Researcher: The target is an Ig domain-containing protein from Streptomyces erythrochromogenes, or possibly one domain of it, and the site lies in its loops.

The target sequence is MFATDVAYSPSGASYVLRSGGPLGTNTASVYDTAGVKLADVALPAQSQGETVTYADCANLLVGSENDTQIWRVPLPPEATPGCGSSPTPTPTPTLTPGDLRLADPGPQTCKFNQPCTVQLTTTGGKPPVRYAATGLPWGLTLDSASGRITGRPWGSGTVRITATATDSTGATAGAAFPLTLTWF

The starting design, a 68-residue minibinder, is DAIERVIFELRGIMKGMSSEERYIFYEVVEEAKKMEEKKAKKLLINFIDMLEDNNGIDLTEYKLRLRQ

Folding the sequences together gives this model.
Amino acid sequence: MFATDVAYSPSGASYVLRSGGPLGTNTASVYDTAGVKLADVALPAQSQGETVTYADCANLLVGSENDTQIWRVPLPPEATPGCGSSPTPTPTPTLTPGDLRLADPGPQTCKFNQPCTVQLTTTGGKPPVRYAATGLPWGLTLDSASGRITGRPWGSGTVRITATATDSTGATAGAAFPLTLTWF
Amino acid sequence: DAIERVIFELRGIMKGMSSEERYIFYEVVEEAKKMEEKKAKKLLINFIDMLEDNNGIDLTEYKLRLRQ
């Protein structure tokens, strides 16, 4: 078994091991503190699923190296020792938990000295979000509040733009993308 | 020819321009050498348009010579 991650439950009465990686079985196995297996839980399909932790006493959060999505997976009752009579929480969407992310705009193409626009966008984080970029050709400017890159660029060839976003708490996120300038 | 004469005269004009504009001028000249005449003229006209826009100057004389 190739364990890719481990976490203790909030109660401390159990722990979970995730098996996975490129060759793994994509399961979570829950054990009591004596090492007795309580349950095996099949996990949603993920590209190289590698992480596991507890969202709460009765639910796991699972993720992958290549995926920004996090799935919330309910545990069977036998795998929740020490979790008592607490009310069952309302299921929460398994989407990203509000951590700041900067979307990759992908490859961009603009023409020499012609109008060019690239919009940087974020998800999560606490507004306001401020944007910065390096590698912009002459003629392009970034509006740090809106994330909008505009102008009439100068030069030719492909440059690598590195963009960052910073939210009101100081959390940061980054992306890099190629910008190709043609003379015509 | 017209291309070479315009480039020569632009070098004098570029002395009063920003370092960024002078660097782009160098790149434009080197690229124009690789192009057929019609495309080289078009590229130079695009560059002159940039100079006019950035500096509020009139270089119509040079563009007309390239359009012949």

What does the site offer?

Modeller: Mostly aromatic rings, from target F112, W138, W154, W183 and F184, alongside N113, Q114 and G155. The binder meets them with helix 2, helix 3 and the connecting loop. Every structure here, and every verdict on binding, comes from computation rather than measurement.

Researcher: What does E20Q/M35L do to the starting design?

Modeller: Predicted binding is improved. Binder Q20, in helix 2, lies against target W138 as the glutamate did, and L35, in the loop, keeps methionine's contact with F184. Binder Y23 and I24 now reach W138, and N46 gains a hydrogen bond to the target's F112 backbone. A neutral amide and a less flexible hydrophobic side chain may suit these rings, though their contributions can't be separated. Both changes carry forward.

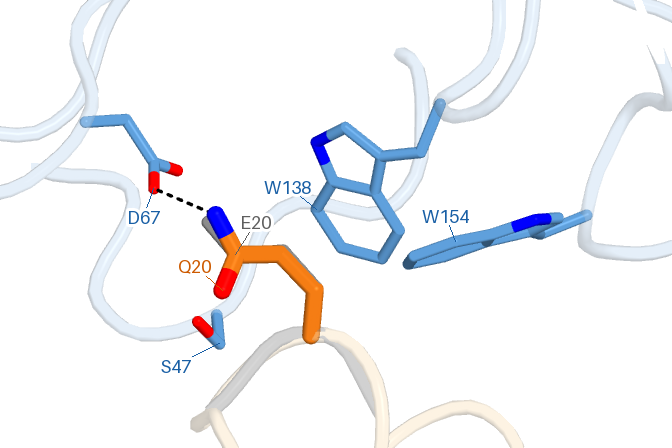
E20Q is shown near target W138 and W154, with the old side chain gray, the new one orange and target residues blue. These views use one predicted model apiece and draw its polar contacts as dashes; a bond that most other predictions lack is treated as absent in the text.

Researcher: With those in place, what about Y23F/K42I?

Modeller: The predicted effect is negative. Binder Y23 rests on target W138, whereas phenylalanine makes no consistent contact, so the hydroxyl may help position the ring. In helix 3, I42 touches target F184 just as lysine did. The best design so far stands.

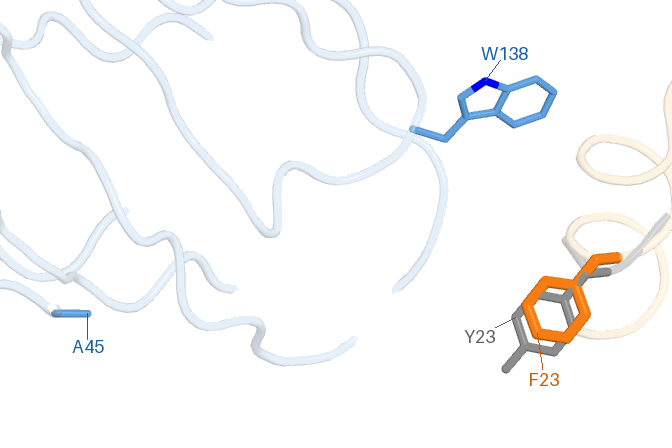
Y23F is shown with target A45 and W138.

Researcher: And I24V/E27I, both in helix 2?

Modeller: This variant is expected to be a weaker binder. Binder I24 spans target F112, W138 and W154, but valine, one carbon shorter, misses W154. Binder F47 also loses target F112, while I27 keeps glutamate's contact with W183. Looser packing among the rings is a plausible cause, and neither change is kept.

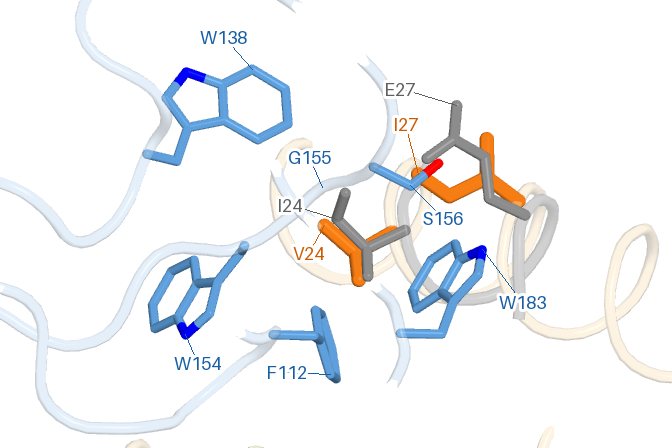
I24V and E27I are shown among target F112, W138, W154 and W183.

Researcher: How does Q20R/N46Y fare?

Modeller: Predicted binding is greatly reduced, and the binder can't be placed reliably. In the best design so far, binder N46 in helix 3 lies against target F112 and hydrogen-bonds to its backbone and to N113. A bulky tyrosine probably can't reproduce that geometry. Arginine also brings length and charge to the position facing W138.

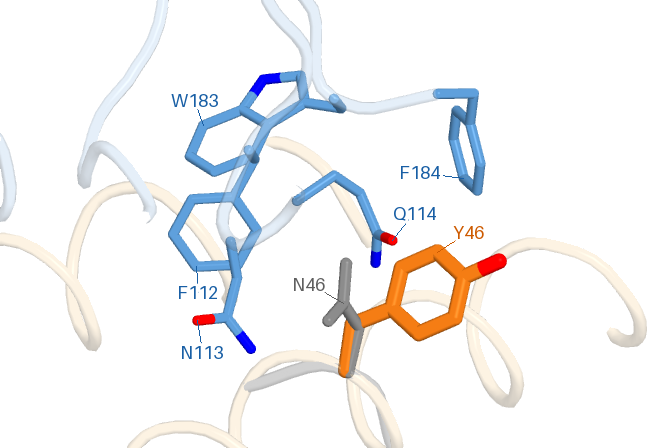
N46Y is shown beside target F112, N113 and Q114.

Researcher: What comes of Q20K/I24V/E31M?

Modeller: The predicted effect is strongly negative, with no trustworthy arrangement of the complex. The variant shortens binder I24 again, puts a positive charge where Q20 meets target W138, and replaces E31, which lies along W183 from helix 2. Any of these could be responsible.

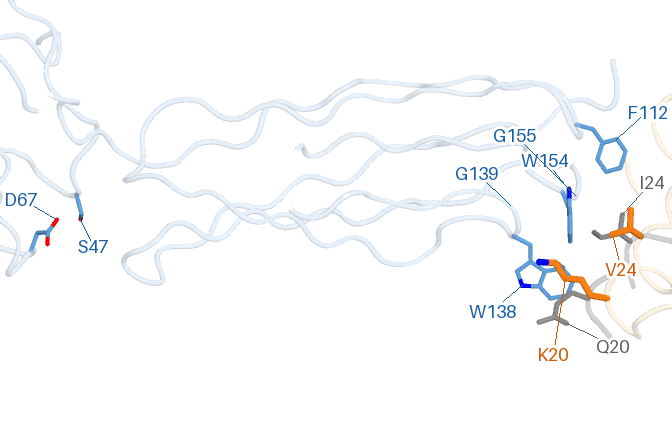
I24V and Q20K are shown near target F112, W138 and W154.

Researcher: What about Y23D/E27P/N46I?

Modeller: It is expected to be a much weaker binder, and its placement is uncertain. Aspartate removes the binder ring that meets target W138. Proline, at the position facing W183, is liable to distort helix 2. Isoleucine lacks the amide that binder N46 offers to target F112 and N113.

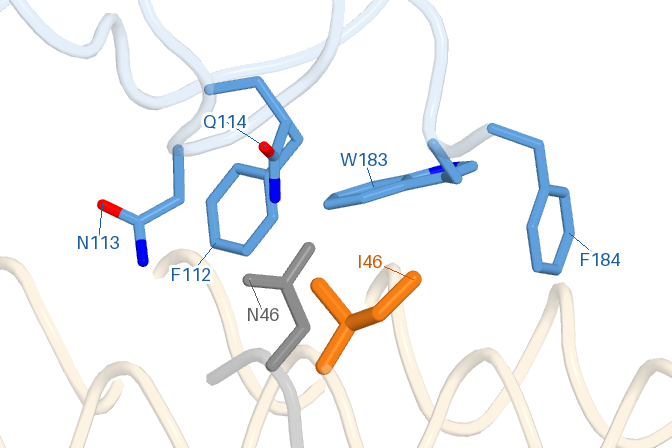
N46I is shown with target F112, N113 and Q114.

Researcher: And I24H/E31R/D49E?

Modeller: Predicted binding is sharply reduced, leaving no dependable model of the contacts. Histidine puts a polar ring where binder I24 fits among three target aromatics, which may be a poor match. Arginine reverses the charge beside target W183, while D49E lengthens a helix 3 residue that only grazes target N113.

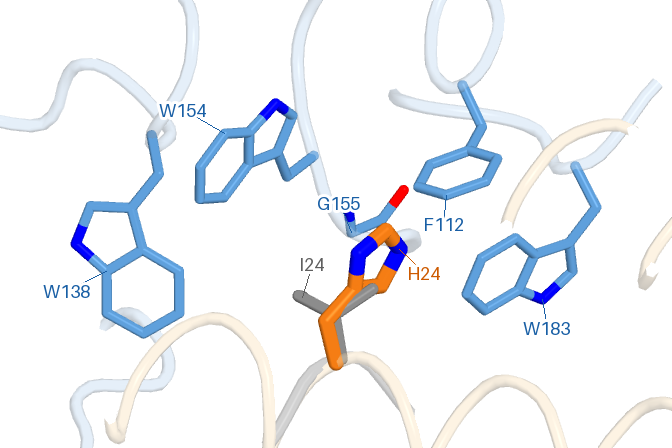
I24H is shown among target F112, W138 and W154.

Researcher: What happens with A2I/S19P/E27Q?

Modeller: The predicted effect is positive. Binder Q27 lies on target W183 as glutamate did, with a similar shape but no charge. Positions 2, in helix 1, and 19, at the start of helix 2, have no lasting target contact before or after. Proline is often well tolerated at a helix's start and might steady it, but the contacts don't explain the gain. All three changes join the best design so far.

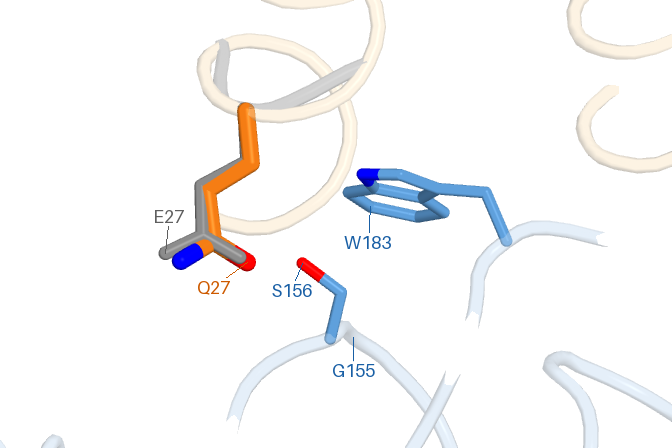
E27Q is shown near target G155, S156 and W183.

Researcher: Building on that, what does E36S/L51V do?

Modeller: This variant is expected to be a stronger binder, and it becomes the best design so far. Neither binder position, 36 in the loop or 51 in helix 3, holds a contact with the target in either version. Any benefit is presumably indirect, perhaps through the binder's own shape.

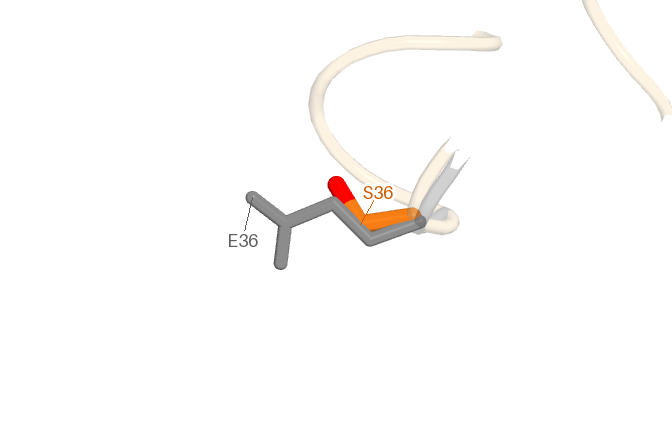
E36S is shown with no target residue close enough to draw.

Researcher: How about F47M/M50N, in helix 3?

Modeller: The predicted effect is large and negative, and where the binder sits becomes unclear. Binder F47 touches target F112, while M50 stretches across F112, N113 and W154. Exchanging a ring for a flexible chain, and a long nonpolar chain for a short amide, probably weakens this hydrophobic patch. Both changes are dropped.

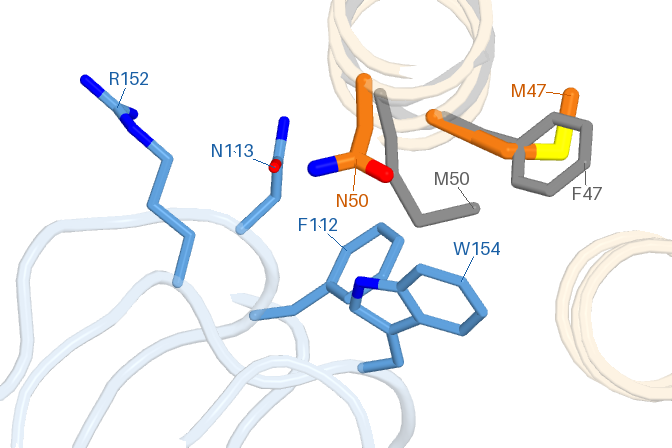
M50N and F47M are shown near target F112, N113 and W154.

Researcher: And E31M/N46T?

Modeller: Predicted binding is heavily reduced, with no credible docked structure. Threonine can hydrogen-bond, but it is shorter than asparagine and branched, so it may miss binder N46's partners, target F112 and N113. Methionine opposite W183 also appears in an earlier unfavorable variant, so it can't be cleared.

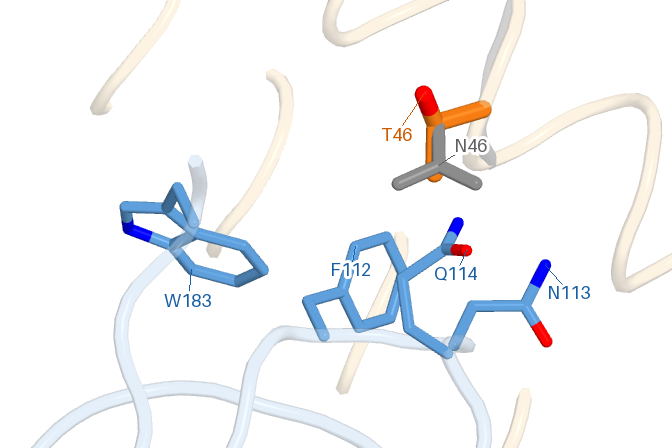
N46T is shown beside target F112, N113 and W183.

Researcher: What is the outcome for Y23W/Q27I?

Modeller: It is expected to be a far weaker binder. Despite its larger ring, binder W23 only brushes target W138, though I27 still meets W183. Helix 3 suffers too: binder L43 loses target F112, and N46 loses its backbone-mediated hydrogen bonds with F112 and N113. Changes in helix 2 seem able to unsettle the neighboring helix's fit.

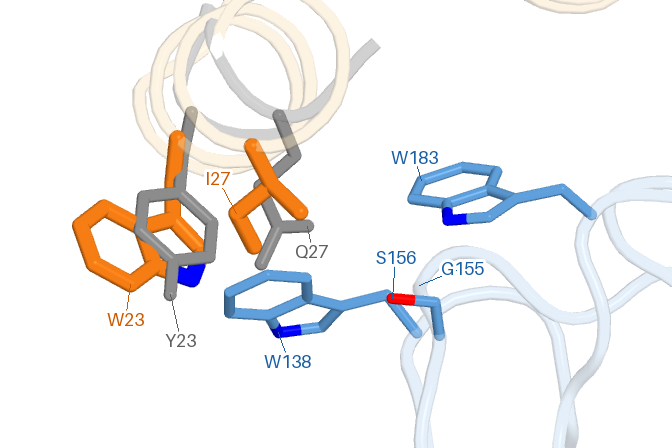
Y23W and Q27I are shown with target W138 and W183.

Researcher: What does K39V/N54F give?

Modeller: A strongly negative predicted effect, without a reliable placement. In helix 3, binder K39 lies against target F184 and N54 against W154. Valine may be too short to replace lysine's long hydrocarbon stem, and phenylalanine may crowd W154. Being more hydrophobic doesn't guarantee a fit.

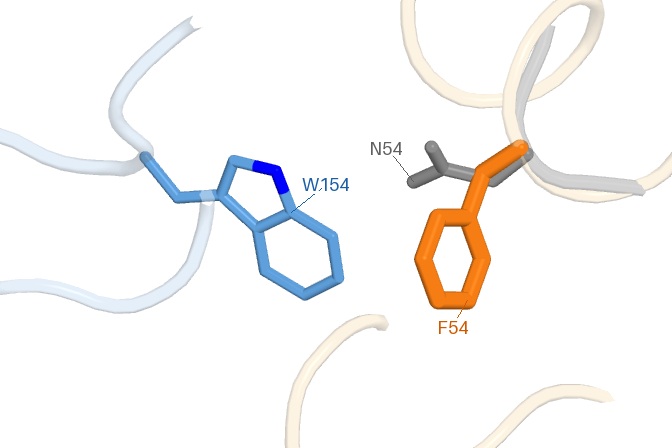
N54F is shown beside target W154.

Researcher: And L43F/D49Y?

Modeller: Predicted binding is much reduced, and the complex is too uncertain to read contacts from. Binder L43 in helix 3 nestles among target F112, W183 and F184, where a rigid ring may not fit. Tyrosine also adds bulk where binder D49 just skims target N113.

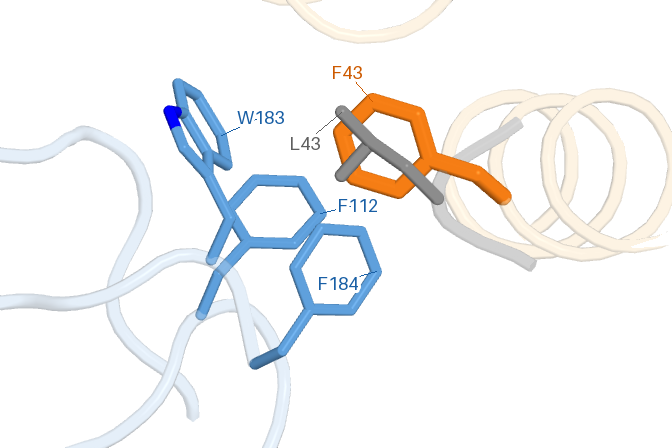
L43F is shown among target F112, W183 and F184.

Researcher: How does Y23L/N46H compare?

Modeller: It is expected to be a substantially weaker binder. Binder L23 doesn't hold tyrosine's contact with target W138, and H46 touches F112 but makes none of asparagine's hydrogen bonds. The binder shifts: its F47 gains target W154, and its M50 and N54 gain W138. Meanwhile its Q20 and E21 lose W154, and its I24 loses F112. The new contacts apparently don't compensate.

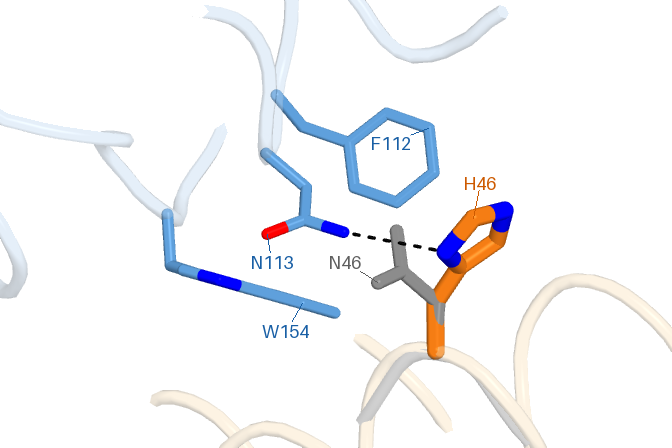
N46H is shown with target F112, N113 and W154.

Researcher: What about I24L/L35F?

Modeller: The predicted effect is markedly negative, and no position for the binder is convincing. Leucine matches isoleucine's size but branches differently, which may matter among target F112, W138 and W154. Phenylalanine could instead be too bulky where binder L35 meets target F184.

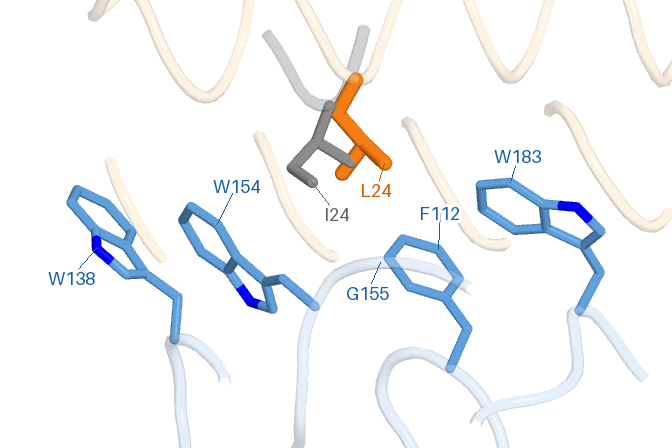
I24L is shown among target F112, W138 and W154.

Researcher: And D49R/M50Q?

Modeller: Predicted binding is greatly reduced, with the docking again in doubt. Glutamine is about as long as binder M50 but offers a polar tip to target F112 and W154, a likely cost. Arginine also reverses the charge next to target N113, so the cause remains open.

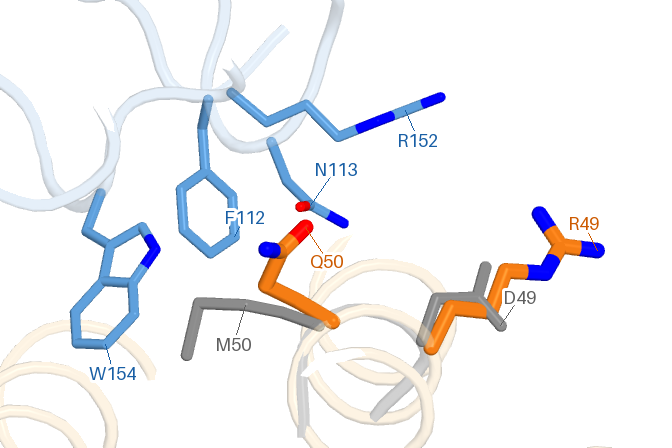
M50Q and D49R are shown near target F112, N113, R152 and W154.

Researcher: Which design is best overall?

Modeller: The one carrying A2I/S19P/E20Q/E27Q/M35L/E36S/L51V. It is expected to be a much stronger binder than the starting design, and its interface is modelled with confidence.

Its sequence is DIIERVIFELRGIMKGMSPQERYIFYQVVEEAKKLSEKKAKKLLINFIDMVEDNNGIDLTEYKLRLRQ

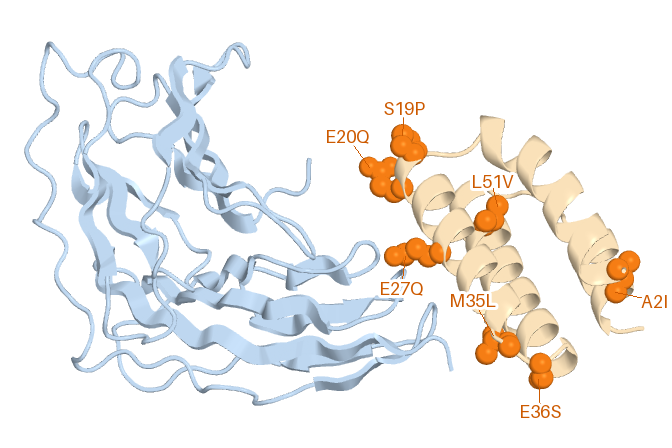
The whole final complex is shown with the target pale blue, the binder pale orange and side chains that differ from the start as orange spheres.

Researcher: So what does this target want from a binder?

Modeller: The predictions favor nonpolar side chains that fit closely among its rings. Binder I24 spans target F112, W138 and W154, L43 spans F112, W183 and F184, and F47 and M50 add cover on F112, with M50 also reaching W154. Binder N46 supplies a small amide that hydrogen-bonds with target F112 and N113, and every variant replacing it is predicted to be far worse.

Around that core, the predictions favor binder Y23 and a neutral Q20 at target W138, with Q20, E21 and N54 at W154. Binder Q27, V28 and E31 line target W183, while L35 and the long side chains of K39 and K42 meet F184.

They disfavor shortening or reshaping binder I24, making position 50 polar, replacing Y23, putting a positive charge at 20 or a proline within helix 2, and adding rings at 35, 43, 46, 49 or 54. Since every variant combines changes, these are patterns rather than isolated effects. Overall, the predictions favor preserving the core and making modest changes at its rim and away from the interface.